# Nanobody substitutions against a CsgD family regulator

The target is a DNA-binding CsgD family transcriptional regulator from the Rhizobium/Agrobacterium group.

Target sequence: MSVIIEVGGSAVSAPYLSPCEKTCLLMIAEGQTLAEIGLALDLRESEVESVLSAAGEKLGAHSRLHAISLAMLKGHLDYENAKPD

Starting nanobody, numbered sequentially: DVQLVESGGGLVQPGGSLRLSCAASGDISGVLTMGWYRQAPGKQRELVATISSGGSTLYADSVKGRFTISRDNAKNTVYLQMNSLRPEDTAVYYCNALLRRSGGRIARYWGQGTLVTVSS

A model of the two together, with the target as the first chain:
Amino acid sequence: MSVIIEVGGSAVSAPYLSPCEKTCLLMIAEGQTLAEIGLALDLRESEVESVLSAAGEKLGAHSRLHAISLAMLKGHLDYENAKPD
Amino acid sequence: DVQLVESGGGLVQPGGSLRLSCAASGDISGVLTMGWYRQAPGKQRELVATISSGGSTLYADSVKGRFTISRDNAKNTVYLQMNSLRPEDTAVYYCNALLRRSGGRIARYWGQGTLVTVSS
Repeated sequence: MSVIIEVGGSAVSAPYLSPCEKTCLLMIAEGQTLAEIGLALDLRESEVESVLSAAGEKLGAHSRLHAISLAMLKGHLDYENAKPD
Repeated sequence: DVQLVESGGGLVQPGGSLRLSCAASGDISGVLTMGWYRQAPGKQRELVATISSGGSTLYADSVKGRFTISRDNAKNTVYLQMNSLRPEDTAVYYCNALLRRSGGRIARYWGQGTLVTVSS
């Protein structure tokens, strides 16, 4: 079985994260708390926890750090600072 | 692009008050939150207060009851009223904005920072 690396394309063999799941994982990776994430997305902390758990299950992660690492490795996280020149 | 300009920092005695302002300009559509973070020498940047586009607020435990965040939608400006200031509030205070952009992306912008020094 070859390792499939998809750059900019669809990864049919990998789970798709919802926009909400991607956003929650990115914000956790930036060090934001569940409360901060909930405020930004108009969600309760329990809902943020559910979204993160769903994302982790889709990724096969054993921890939140593992979920972030897997999401980055598979290209699921998009992050935009101020545009570079 | 988005520009955030802080003002209102300075030197104040313990127990005093300051009001910080942060004016946002540029492509400010899609704002999710605006708020204040602070960084003291040798420490990591930490959340102080944030306000959502819907007006909901969140405060760090260390400032609850002493600091109040508010916004003026007409001026695209957020304020941080800091009362009962303590030496441990000494830090550079940074305005922060989090925006939703097209394609489901998240953009984060920071101001230049304004120094608050609480010292007798």

All structures and binding outcomes here are computational predictions, and none comes from an assay.

## Step 1

The predicted affinity conferred by Leu32→Tyr in the binder's CDR1 and Ser56→Arg in CDR2 far exceeds that of the starting design, which has no reliable pose. Tyr32 packs against target Thr23, Met27, Ala40 and Leu41, a largely nonpolar helical patch suited to an aromatic ring. Arg56 lies against target Leu39, hydrogen-bonds to the Gly38 backbone and forms a salt bridge with Asp42. Either substitution could drive the gain, and the pair becomes the parent.

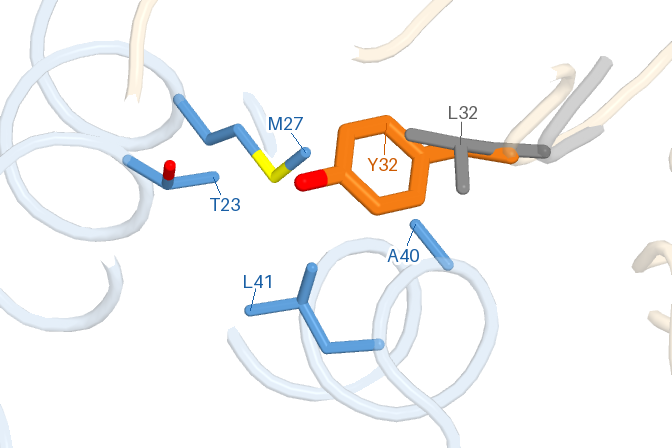
Leu32→Tyr beside target Thr23, Met27, Ala40 and Leu41, with the old side chain gray, the new one orange and target residues blue. Throughout, dashed lines are the polar contacts of just the one model drawn; the text counts only contacts that most of the models share.

## Step 2

The thing to know about Thr33→Ser, Leu98→Phe and Gly103→Asp is that together they greatly weaken the predicted interaction. In the parent, Thr33 of CDR1 rests on target Ala40. In CDR3, Leu98 contacts target Met27, and the Gly103 backbone hydrogen-bonds to target Lys22. The variant cannot be placed with confidence, and the cause is not isolated.

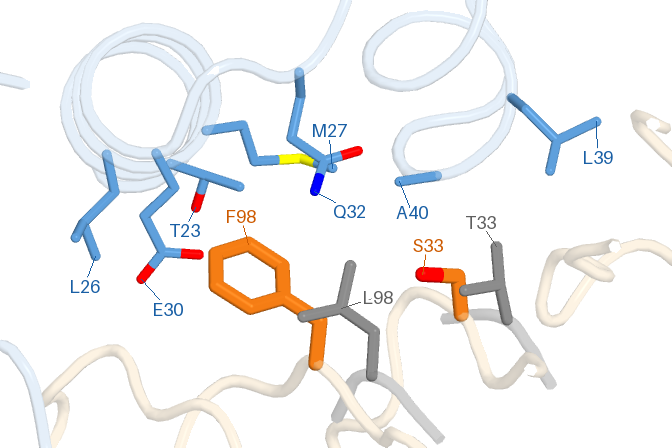
Leu98→Phe and Thr33→Ser near target Met27, Glu30, Gln32 and Ala40.

## Step 3

The Ser52→His, Thr57→Ile and Tyr109→Met changes seem to hurt predicted binding badly, leaving no dependable pose. The parent's CDR2 meets target Leu39 through Ser52 and, marginally, Thr57, while Tyr109 of CDR3 contacts target Ala82. Bulkier residues may crowd Leu39, although removing the tyrosine ring could also matter.

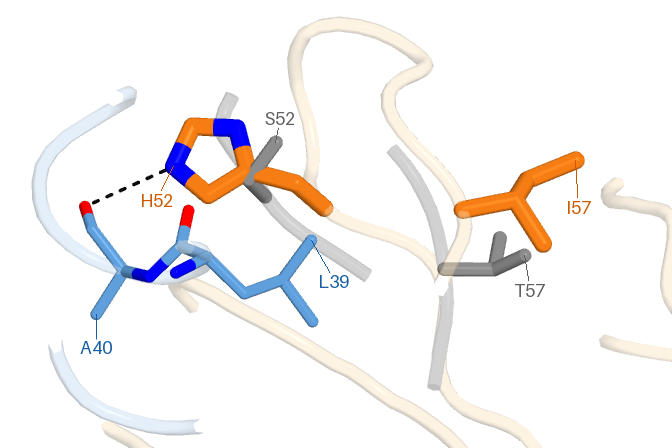
Ser52→His and Thr57→Ile near target Leu39 and Ala40.

## Step 4

All told, the Arg56→Gly, Leu98→Glu and Gly104→Lys variant is predicted to bind much more weakly. Its placement is unresolved. It gives up the arginine that pairs with target Asp42, puts a charge where leucine met target Met27, and replaces the CDR3 glycine whose backbone bonds to target Thr23. Each is a plausible cost.

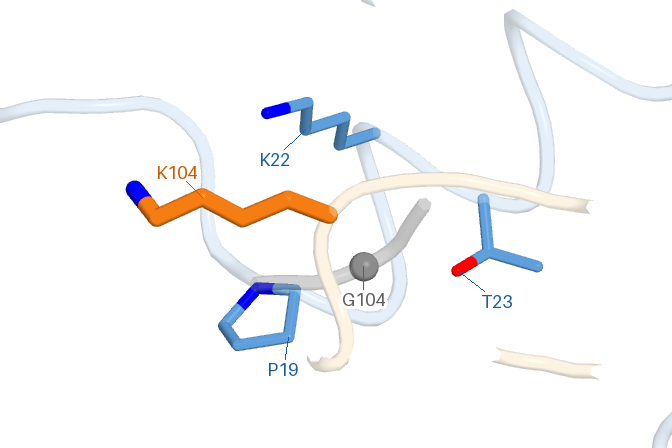
Gly104→Lys, overlaid on the parent's pose, near target Pro19, Lys22 and Thr23.

## Step 5

The modelled affinity conferred by Leu58→Arg, Leu98→Met and Gly104→Ala falls far below the parent's, and no credible pose emerges. Leu58 of CDR2 had packed against target Glu36, so arginine might have offered a charge partner, but any benefit is invisible here. Methionine keeps position 98 nonpolar, while even alanine may restrict the loop shape that Gly104 allows.

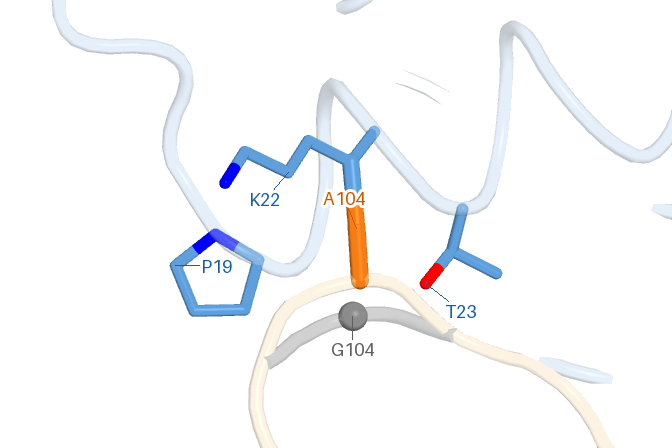
Gly104→Ala near target Pro19, Lys22 and Thr23.

## Step 6

Together, Leu98→Phe and Gly103→Asp sharply weaken the computed interaction. The parent's contacts from these positions to target Met27 and Lys22 give way to an uncertain placement. Thr33 is intact this time, so its replacement is not needed for a loss like that in step 2.

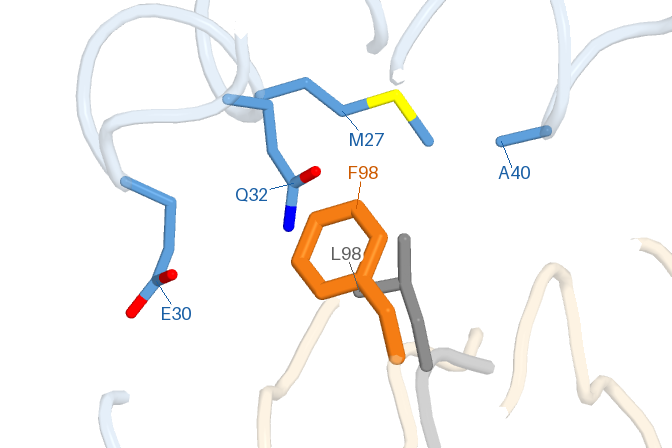
Leu98→Phe near target Met27, Glu30, Gln32 and Ala40.

## Step 7

The Arg56→Ser, Leu58→Phe and Arg100→Phe changes seem to do considerable harm to predicted binding, and no pose is well supported. Serine cannot reproduce the salt bridge to target Asp42, and phenylalanine adds bulk beside target Glu36. Arg100 in CDR3 has no stable target contact in the parent, so its share is unclear.

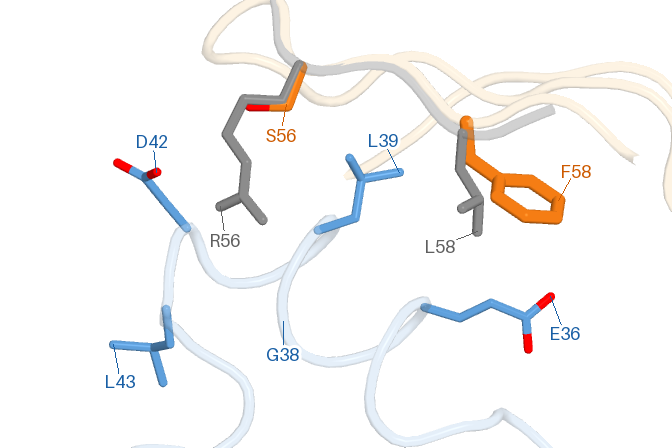
Arg56→Ser and Leu58→Phe, overlaid on the parent's pose, near target Glu36, Leu39 and Asp42.

## Step 8

Overall, the Arg56→Asn, Thr57→Gly and Leu58→Phe variant is expected to bind far more weakly. It has no reliable pose, and every change lies in the CDR2 stretch facing target Glu36, Leu39 and Asp42. Asparagine can hydrogen-bond but lacks arginine's reach and charge. A looser backbone at 57 or the ring at 58 could also contribute.

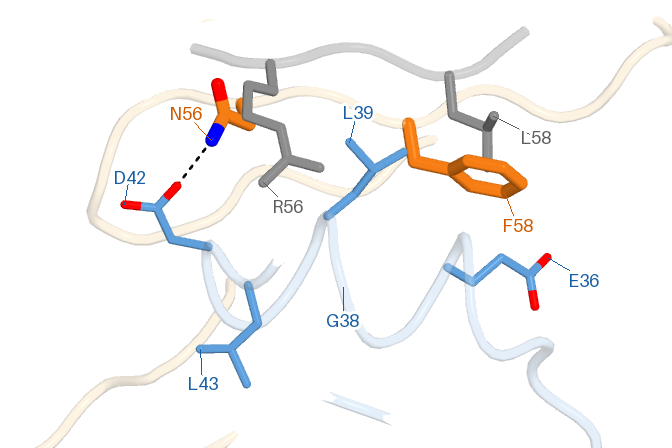
Arg56→Asn and Leu58→Phe near target Glu36, Leu39 and Asp42.

## Step 9

The predicted affinity conferred by Gly103→Asp alone trails that of the parent. Aspartate might seem a natural partner for target Lys22, yet it makes no lasting contact, and the backbone bond to that lysine disappears. Binder Tyr32 and Gly104 also lose target Thr23, and binder Ile106 leaves target Tyr79. This spread suggests that glycine permits a loop shape on which neighbouring contacts depend.

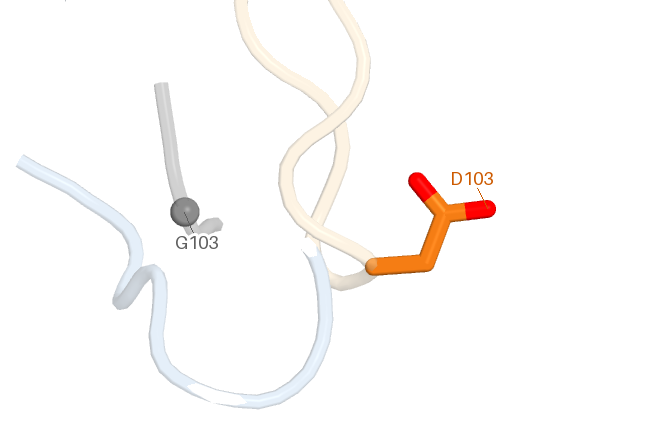
Gly103→Asp, with the parent overlaid on the new pose and no target residue close enough to draw.

## Step 10

The thing to know about Leu98→Phe alone is that it strengthens the modelled interaction. Where leucine touched target Met27, the ring packs against target Glu30 and Gln32. Binder Arg108 gains a hydrogen bond to the Glu30 backbone, while binder Tyr109 loses target Ala82. The broader side chain probably covers this helix edge better, and its presence alone does not explain steps 2 and 6. This variant becomes the parent.

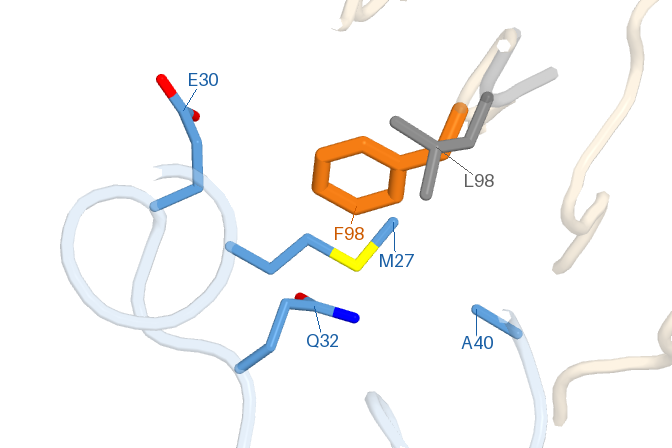
Leu98→Phe beside target Met27, Glu30, Gln32 and Ala40.

## Step 11

The Tyr32→Leu, Thr33→Ser and Gly103→Asp changes seem to hurt predicted binding. Leu32 retains only target Ala40 from the tyrosine's patch, and Ser33 keeps its contact with that alanine. Binder Phe98 picks up target Met27, while binder Ile106 shifts from Met27 to Thr23. Asp103 is disengaged and Gly104 loses its bond to target Thr23, echoing step 9.

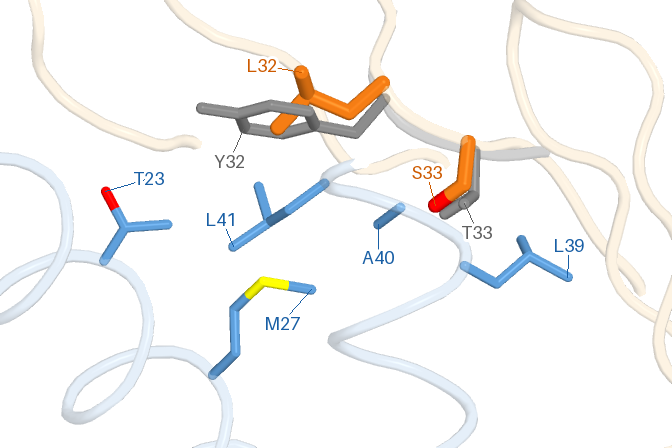
Tyr32→Leu and Thr33→Ser near target Thr23, Met27, Ala40 and Leu41.

## Step 12

All told, the Arg101→Leu and Gly103→Asp variant binds much more weakly in the prediction, with no trustworthy placement. Arg101 of CDR3 has no persistent target contact to lose, whereas Gly103 supplies the bond to target Lys22. Both substitutions make the loop less positive, which may be unfavorable against this acidic target.

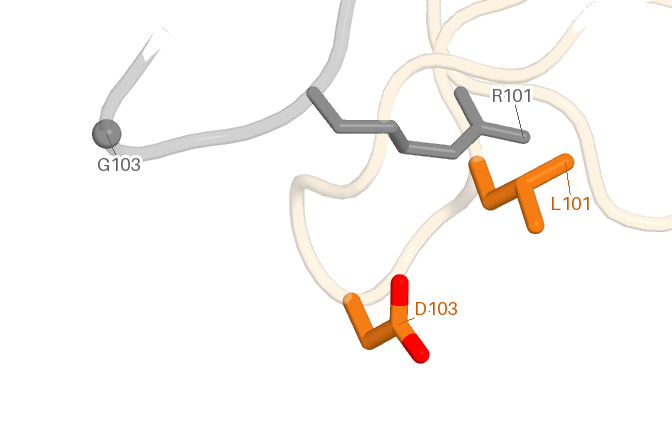
Gly103→Asp and Arg101→Leu, overlaid on the parent's pose, with no target residue close enough to draw.

## Step 13

The computed affinity conferred by Arg100→Leu alone lags far behind the parent's. The variant has no convincing pose, although the arginine makes no stable contact with the target. Contacts therefore do not explain the result, and a role in loop shape or overall charge is only a possibility.

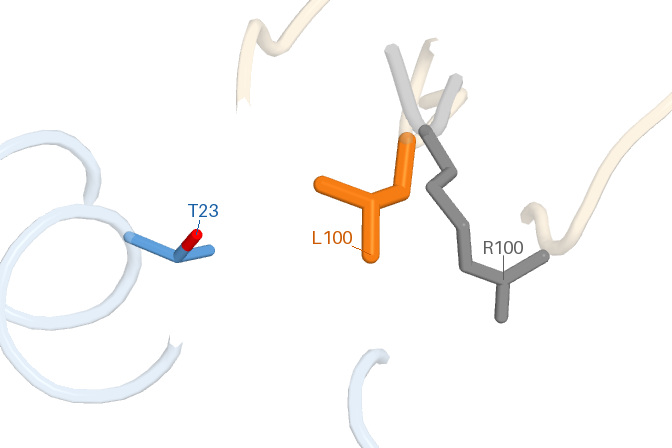
Arg100→Leu near target Thr23.

## Step 14

Combining Arg100→Leu, Arg101→Leu and Gly103→Asp greatly weakens the predicted interaction and leaves the binder's position uncertain. Only Gly103 had a steady partner, target Lys22. The loss is consistent with the separate costs of Asp103 and Leu100 in steps 9 and 13.

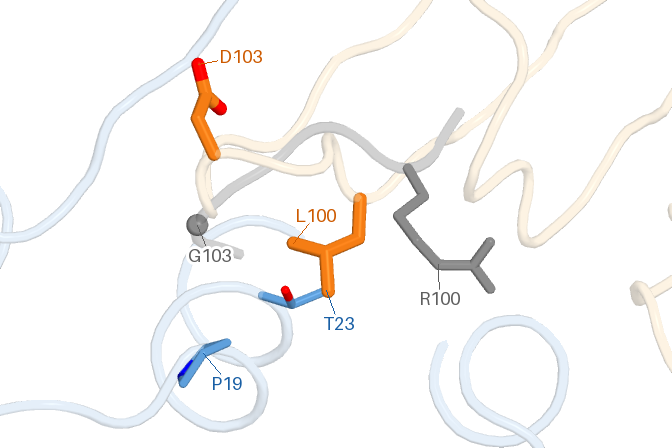
Arg100→Leu and Gly103→Asp near target Pro19 and Thr23.

## Step 15

The Arg101→Leu change by itself seems to hurt modelled binding severely. Neither residue holds a steady target contact, but binder Gly104 loses its backbone bond to target Thr23. Arg101 may thus support the interface indirectly, by helping to position the CDR3 tip.

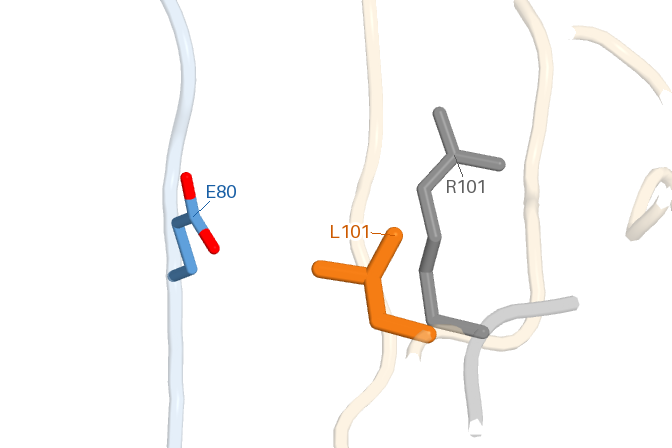
Arg101→Leu near target Glu80.

## Step 16

Taken as a whole, the Leu58→Met and Gly104→Lys variant is predicted to bind far more weakly. No pose stands out. In the parent, Leu58 sits against target Ala35 and Glu36, and Gly104 bonds to target Thr23. Methionine is the milder change, so lysine in the glycine-rich tip is the likelier cause, though this is not isolated.

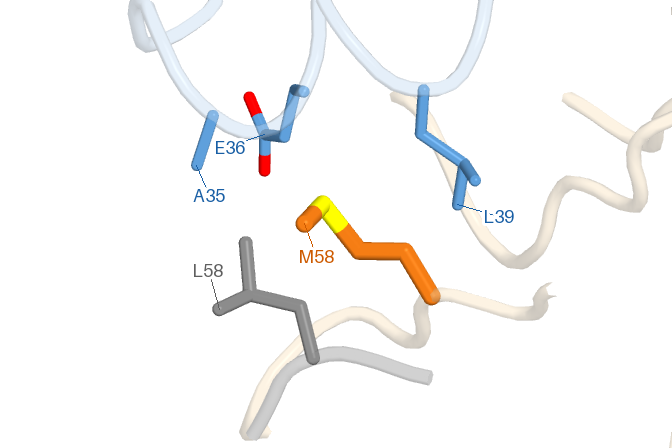
Leu58→Met near target Ala35, Glu36 and Leu39.

## Step 17

The expected affinity conferred by Thr33→Ser, Arg100→Leu and Arg101→Leu is far below the parent's, with no reliable placement. Serine trims a methyl group from the residue facing target Ala40. Each arginine substitution is very costly alone, so this step says little about Ser33.

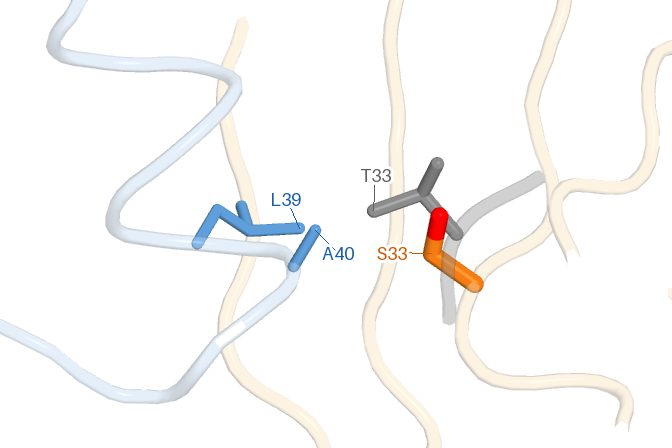
Thr33→Ser near target Leu39 and Ala40.

## Step 18

The thing to know about Tyr32→Leu, Arg100→Leu and Gly103→Asp is that they substantially weaken the computed interaction. Leu32 keeps only target Leu41, binder Phe98 gains target Met27, and Leu100 just grazes target Thr23. The Gly103 and Gly104 backbone bonds to target Lys22 and Thr23 are both lost, again suggesting a displaced CDR3 tip.

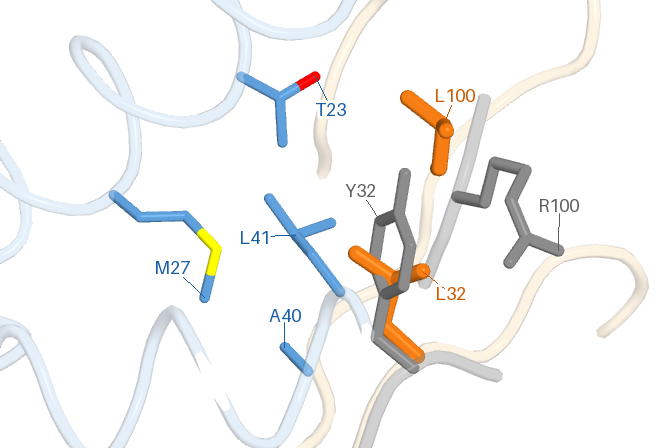
Tyr32→Leu and Arg100→Leu near target Thr23, Met27, Ala40 and Leu41.

## Step 19

The Tyr32→Leu, Thr33→Ser and Arg105→Gly changes seem to help predicted binding. Leu32 contacts only target Leu41, Ser33 stays on target Ala40, and binder Phe98 extends to target Met27, which the tyrosine had touched. In CDR3, Arg105 lay against target Asp78, whereas Gly105 lightly brushes target Thr23 and Leu26.

Step 11 has the same CDR1 substitutions but loses the Gly104 bond to target Thr23, which survives here. Extra flexibility at 105 may help seat the loop, although that substitution is never tested alone. All three are carried forward.

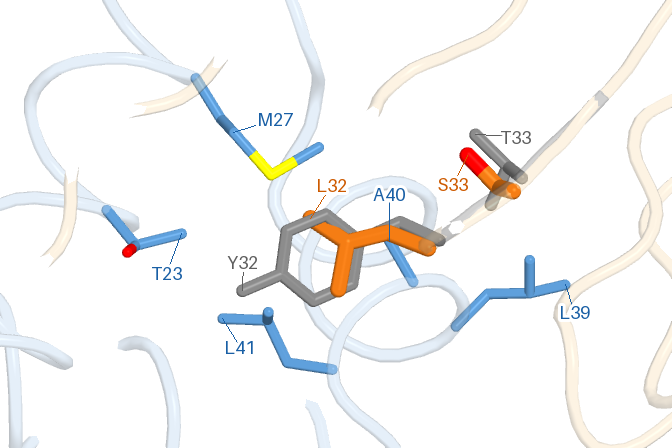
Tyr32→Leu and Thr33→Ser beside target Thr23, Met27, Ala40 and Leu41.

## What the predictions favor

The best design is the step 19 variant: DVQLVESGGGLVQPGGSLRLSCAASGDISGVLSMGWYRQAPGKQRELVATISSGGRTLYADSVKGRFTISRDNAKNTVYLQMNSLRPEDTAVYYCNAFLRRSGGGIARYWGQGTLVTVSS

It differs from the start by Thr33→Ser, Ser56→Arg, Leu98→Phe and Arg105→Gly. Its predicted binding is far better than the start's, with moderate confidence in the interface.

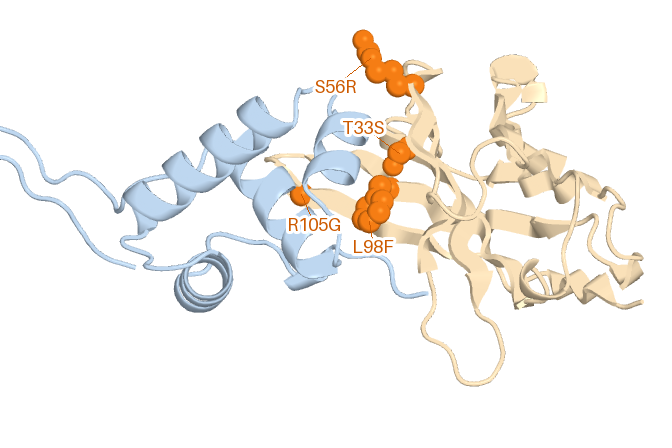
The final complex, with the target pale blue, the binder pale orange and side chains that differ from the start as orange spheres.

Around target Leu39, the predictions favor small residues at binder positions 50 and 52, leucine at 58 against target Ala35 and Glu36, and a long, positive arginine at 56 reaching target Asp42. Support for these comes from contacts and combined substitutions only. Position 32 accommodates leucine or tyrosine by target Leu41, and position 33 serine or threonine by target Ala40. From the framework, Tyr37 hydrogen-bonds to target Gln32 and Leu47 rests on target Glu36.

In CDR3, they favor an aromatic Phe98 across target Met27, Glu30 and Gln32, a nonpolar Ile106 on target Thr23, Leu26 and Met27, and Arg108 bonding to both the backbone and the charge of target Glu30. Glycines at 103 to 105 accompany the best result, with Gly104 hydrogen-bonding to target Thr23.

The clearest things to avoid are aspartate at 103 and leucine in place of Arg100 or Arg101, even though neither arginine steadily touches the target. Replacing Arg56, Leu58 or Gly104 also looks risky, since every such variant is predicted to bind far more weakly, albeit always alongside other changes.